The target is an NADH dehydrogenase protein from sedges (Cyperoideae), possibly a single domain of it. Its binding site combines a helical face with neighboring strands and loops, and the binder is a 118-residue nanobody.

Target sequence: MAWRGNLSKGIKELRFLFCQTSPASSQTRDFVIKNYADLKTKNPKLPILIRECSGVEPQIWARYDMGVERCVRLDGLTAEQINAKLEEMAKAG

Starting nanobody: QVQLVQSGGGLVQAGGSLRLSCAASVRLGSIFFMGWYRQAPGKQRELVADIFDNGTINYADSGKGRFTISRDNAKNTVYLQMNRLKPEDTAVYYCHAVVLSRYGEEAWGQGTQVTVSS

Numbering runs sequentially along each chain, not by an antibody convention. All structures and binding outcomes here are predictions from modeled interfaces, not measurements.

At the outset, the binder's CDR1 and CDR2 cover target Phe18, Val32, Ile33, Tyr36 and Ile50. Its CDR3 makes backbone hydrogen bonds to target Arg51 and Glu52 and a salt bridge to target Lys40. Each mutant is built from, and compared with, the best design so far, called the template.

With D50N, binding is expected to decrease relative to the template. Binder Asp50 in CDR2 only grazes target Ala37, and asparagine does the same, so the contacts do not explain the drop. The negative charge may be useful near the lysines of this target helix.

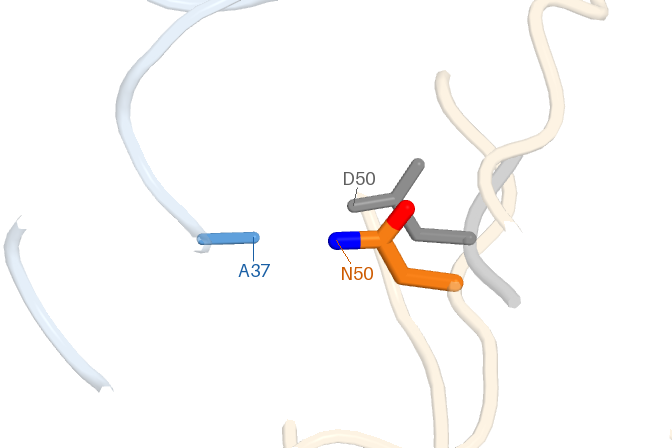
D50N beside target Ala37, with the old side chain in gray, the new one in orange and target residues in blue. These views use one predicted model apiece and draw its polar contacts as dashes; the description keeps to bonds found in a majority of the models.

If the binder takes on D50K, its engagement will likely be severely impaired. The light contact with target Ala37 gives way to a complex that cannot be modeled reliably. Lysine is longer and reverses the charge, so both results here are consistent with a preference for aspartate.

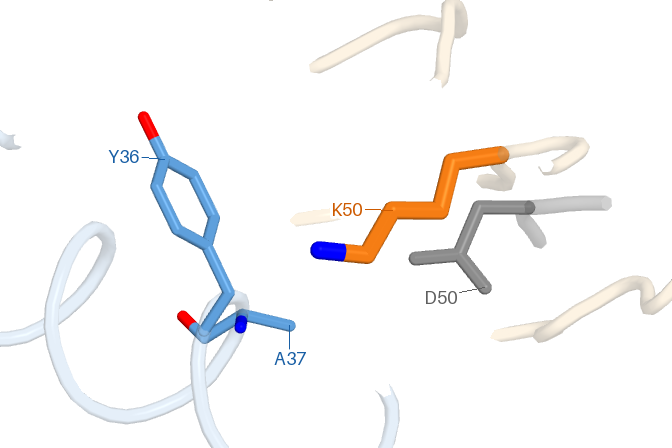
D50K near target Tyr36 and Ala37.

The F32D+G104A mutant is predicted to bind far more weakly than the template, and it has no dependable pose. Binder Phe32 in CDR1 ordinarily rests on target Phe18, Val32 and Ile50, a greasy patch ill suited to a carboxylate. Binder Gly104 skims target residues 49 to 51, where even a methyl group might crowd the strand. Either mutation could be responsible.

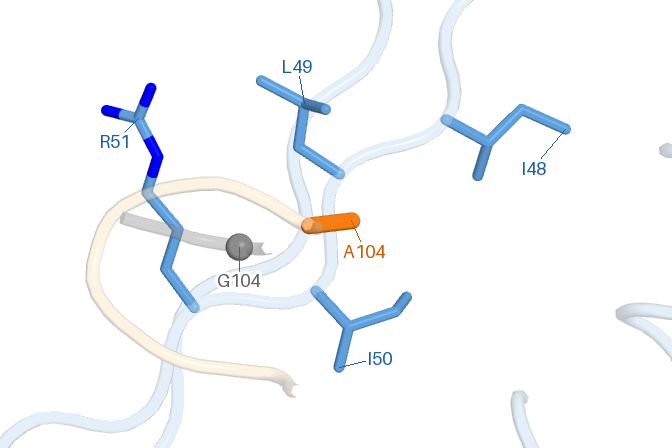
G104A, laid onto the template's pose, with target Ile48, Leu49, Ile50 and Arg51.

Against the template, R102P wins on predicted affinity. This CDR3 position hydrogen-bonds through its backbone to target Arg51 both before and after. Proline may hold the loop in a suitable shape, and it also removes a positive charge near the target's arginine. R102P joins the template.

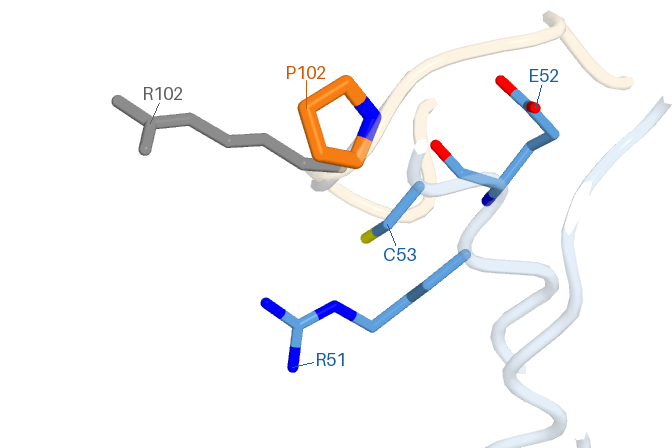
R102P alongside target Arg51, Glu52 and Cys53.

In silico, the affinity of the L100I mutant declines sharply. Binder Leu100 lies against target Gln20 and Glu52, and isoleucine adds Phe18 and Ile50. Elsewhere, binder Val98 reaches target Tyr36, Tyr103 forms a backbone hydrogen bond to target Arg51, and Trp108 meets target Lys40. These gains leave the decline unexplained: more contacts need not mean a better interface.

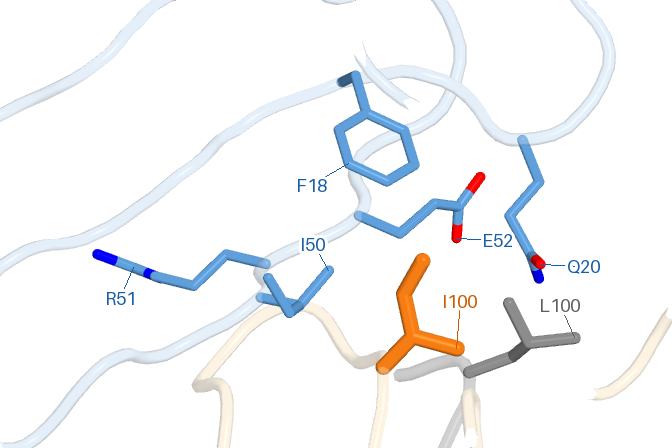
L100I among target Phe18, Gln20, Ile50, Arg51 and Glu52.

Once P102S is introduced, binding is expected to fall steeply. The backbone hydrogen bond to target Arg51 disappears, and serine merely brushes target residues 51 to 53. Serine is also uncharged, so shedding arginine's charge is evidently not enough, and proline's rigidity probably matters.

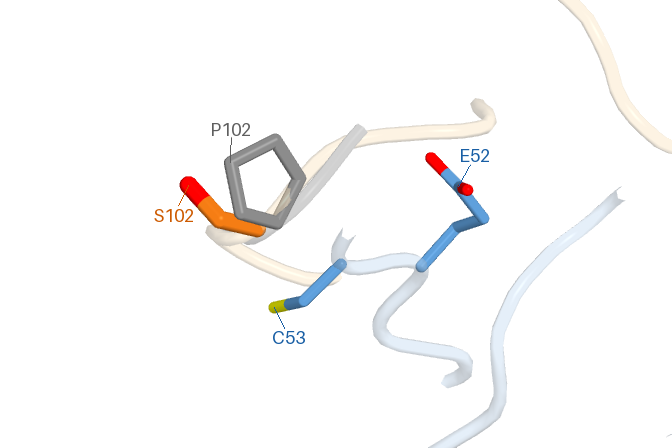
P102S next to target Glu52 and Cys53.

If the binder carries L100D+P102F, engagement will likely be much poorer. Binder Asp100 hydrogen-bonds to the backbone of target Glu52 but sits close to its negative charge, as binder Asp53 now does too. Phe102 leans on target Arg51 without proline's hydrogen bond, and binder Ser101 loses its backbone pairing with target Glu52. Repulsion and a disturbed backbone plausibly outweigh the new packing by binder Phe32 and Val98.

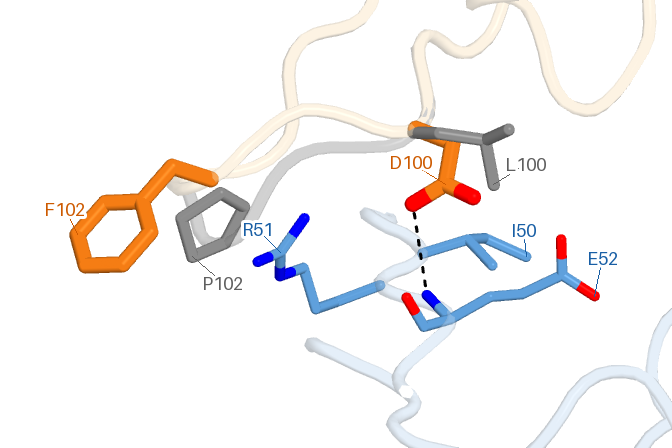
L100D+P102F with target Ile50, Arg51 and Glu52, the template laid onto the mutant's pose.

The L28D+F52R+N54G+L100I mutant is predicted to bind more tightly than the template. In CDR2, Arg52 replaces phenylalanine's packing on target Ile33 with a hydrogen bond to that residue's backbone, while binder Asn58 gives up its own bond there and Thr56 loses its packing. Binder Ile100 again spans target Phe18, Gln20, Ile50 and Glu52. Binder Phe33 gains target Val32, Ile33 and Ile50, as binder Phe32 leaves Val32. Neither Asp28 nor Gly54 of the binder makes a lasting contact.

No single mutation can take the credit, and L100I alone was strongly unfavorable, so its effect probably depends on context. All four are carried forward.

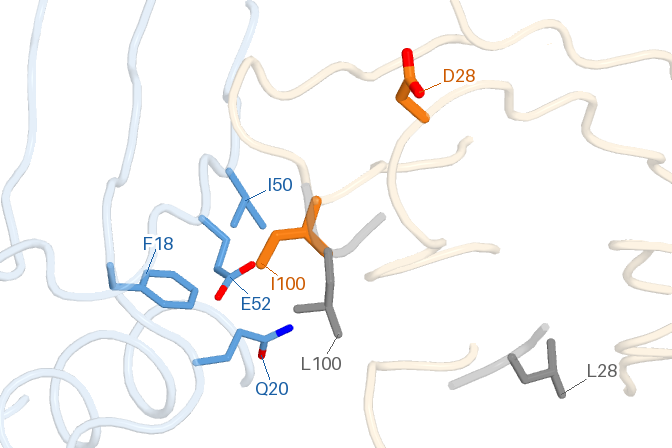
L100I and L28D, with target Phe18, Gln20, Ile50 and Glu52.

F33I+Y103D comes out ahead of the template on predicted affinity. Binder Phe33 covered target Val32, Ile33, Tyr36 and Ile50, whereas isoleucine keeps only Tyr36. Binder Arg52 now also packs on target Ile33, perhaps using the freed room, and binder Arg45 leaves target Pro44. Position 103 stays in faint contact with target Leu49 and Arg51, though aspartate may benefit from the arginine's charge. Their separate contributions are unknown, and both mutations enter the template.

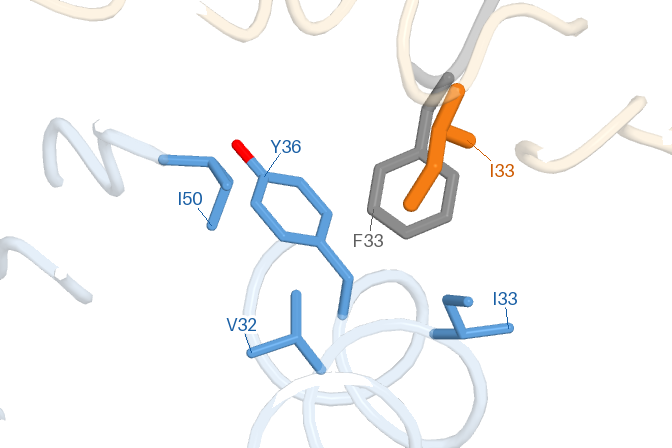
F33I facing target Val32, Ile33, Tyr36 and Ile50.

For R52F+T56D+I100R+D103Y, computed affinity drops below the template's. Binder Phe52 packs on target Val32 and Ile33 but cannot make arginine's hydrogen bond, which binder Asn58 supplies again. Asp56 gains contact with target Ile33, and Tyr103 remains peripheral. Binder Arg100 forms a salt bridge with target Glu52 and hydrogen bonds to Gln20 and the Phe18 backbone, but stops packing on Phe18. Binder Trp108 also leaves target Pro44. The new polar bonds may not repay the cost of pulling charged groups out of water.

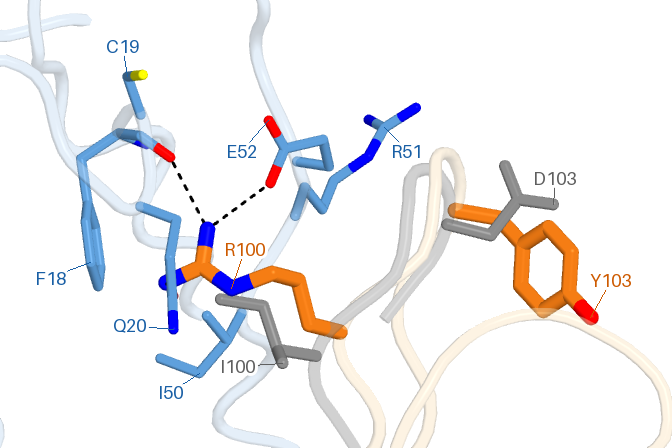
I100R and D103Y, with target Phe18, Gln20, Ile50, Arg51 and Glu52.

With I33M+E106D, binding is expected to weaken greatly, and no trustworthy pose emerges. In the template, binder Ile33 touches target Tyr36, while Glu106 in CDR3 forms a salt bridge with target Lys40 and hydrogen-bonds to the Ile48 backbone. Aspartate may be too short to reach both partners, although the more flexible methionine could also be at fault.

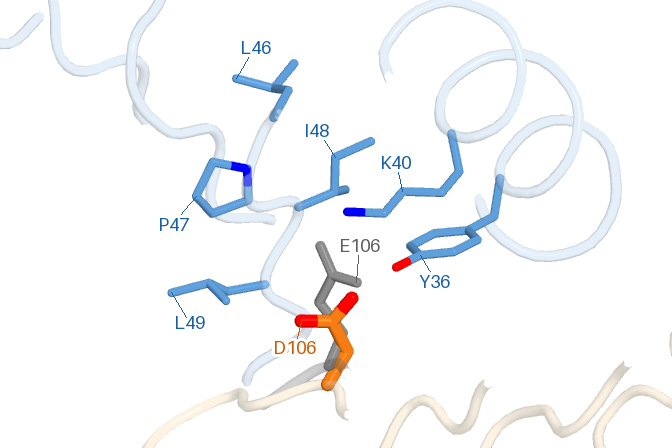
E106D near target Tyr36, Lys40, Pro47 and Ile48.

If the binder adopts F32E+S101N+P102E+D103T, engagement will likely suffer badly. Binder Glu32 abandons target Phe18, Ile33 and Ile50, and Ile100 slips off target Phe18 and Gln20. Asn101 retains the backbone pairing with target Glu52, but Glu102 trades the Arg51 bond for contact with target Cys53, and Thr103 hardly touches Arg51. Binder Leu47 also leaves target Ala37. A new bond from binder Glu106 to target Tyr36 apparently cannot offset so much lost packing.

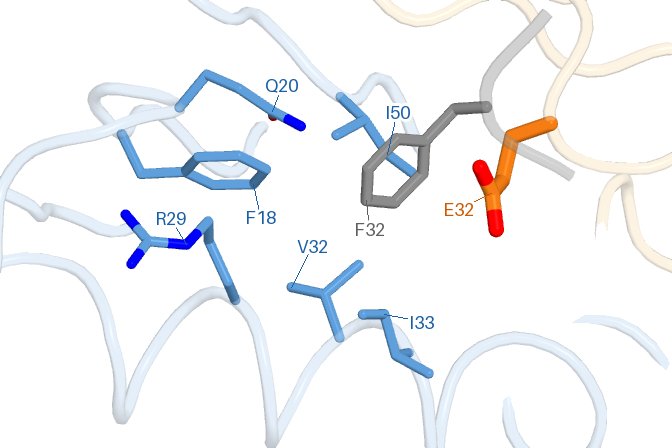
F32E with target Phe18, Val32, Ile33 and Ile50.

The H96E+V98D+I100Y+P102Q mutant is predicted to bind much more weakly, with no reliable placement on the target. Binder His96 and Val98 normally cover target Tyr36, along with Lys40 and Ile50 respectively. Two acids would be costly to bury there. Tyrosine also adds bulk near target Phe18, and glutamine removes proline's constraint near target Arg51, so the cause cannot be singled out.

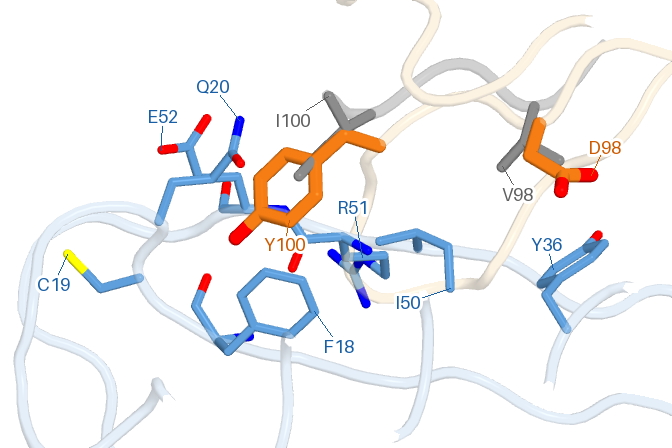
I100Y and V98D, laid onto the template's pose, with target Phe18, Gln20, Tyr36, Ile50 and Glu52.

Against the template, R52K+E106W loses heavily on predicted affinity. Binder Lys52 still packs on target Ile33 but misses its backbone. Trp106 rests on target Pro47, forfeiting both the Lys40 salt bridge and the Ile48 hydrogen bond. Binder Phe32 gains target Arg29 and His96 bonds to target Tyr36, yet these seem poor substitutes for the lost polar anchors.

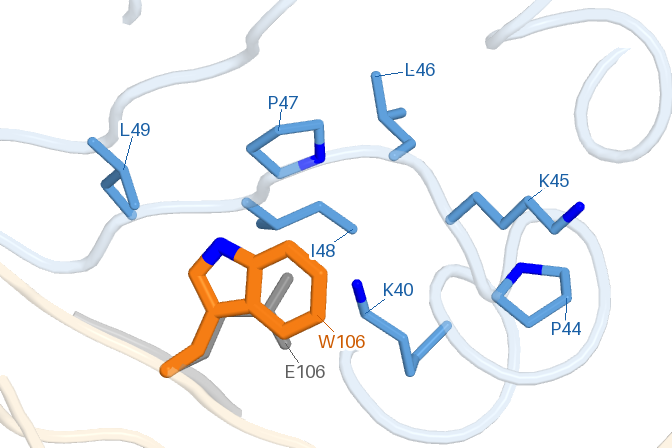
E106W beside target Lys40, Pro47 and Ile48.

In silico, F32P+V98K+V99Y+D103S brings a large decline in affinity and leaves the pose uncertain. Proline removes the binder's aromatic cover for target Phe18, Ile33 and Ile50, and lysine puts a charge where valine met target Tyr36 and Ile50. Binder positions 99 and 103 had only glancing contacts, so the first two mutations are the likelier causes, though neither is isolated.

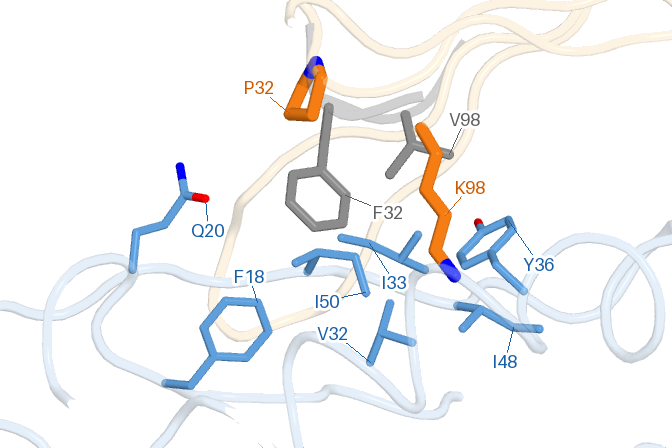
F32P and V98K, laid onto the template's pose, with target Phe18, Ile33, Tyr36 and Ile50.

Once F32W+I33M+D103Q+G104F is introduced, binding is expected to decrease drastically, again without a credible pose. Tryptophan enlarges the binder's ring over target Phe18 and Ile50, methionine changes the shape facing target Tyr36, and glutamine removes the charge near target Arg51. Phenylalanine replaces a glycine lying beside the target strand. Crowding is a reasonable guess, since hydrophobic side chains must also fit.

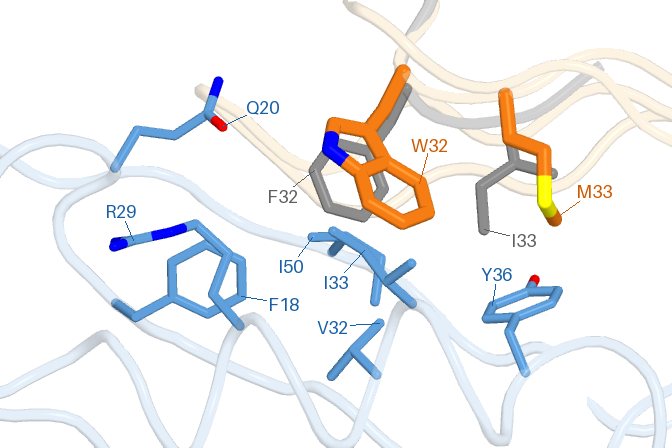
F32W and I33M, laid onto the template's pose, with target Phe18, Val32, Ile33, Tyr36 and Ile50.

The best design overall is the template established by F33I+Y103D, which differs from the start by L28D+F33I+F52R+N54G+L100I+R102P+Y103D. Its interface is modeled with confidence, and it is predicted to bind far better than the starting nanobody.

Final sequence: QVQLVQSGGGLVQAGGSLRLSCAASVRDGSIFIMGWYRQAPGKQRELVADIRDGGTINYADSGKGRFTISRDNAKNTVYLQMNRLKPEDTAVYYCHAVVISPDGEEAWGQGTQVTVSS

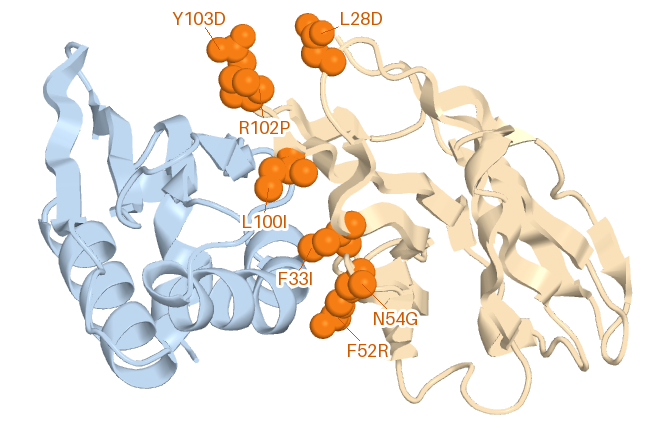
The whole final complex, with the target in pale blue, the binder in pale orange and side chains that differ from the start as orange spheres.

The predictions favor a well-fitted nonpolar cover for target Phe18, Ile33, Tyr36 and Ile50. The binder supplies it with Phe32, Ile33, Val98 and Ile100, helped by His96, although Ile100 appears favorable only alongside other mutations. Along the target strand, they favor backbone hydrogen bonds from binder Ser101 to Glu52 and from a rigid Pro102 to Arg51.

Around this core, the preferred binder has Arg52 bonding to the backbone of target Ile33, Glu106 reaching target Lys40 and Ile48, and aspartate at position 50. Framework residues Gln44, Leu47 and Trp108 extend the interface to target Thr41, Ala37 and Pro44, respectively. The predictions argue against replacing Pro102 or Asp50 and, mostly through combined mutations, against charges on the nonpolar patch, an acid beside target Glu52, added bulk at binder Gly104 and any change that gives up the bonds made by binder Glu106.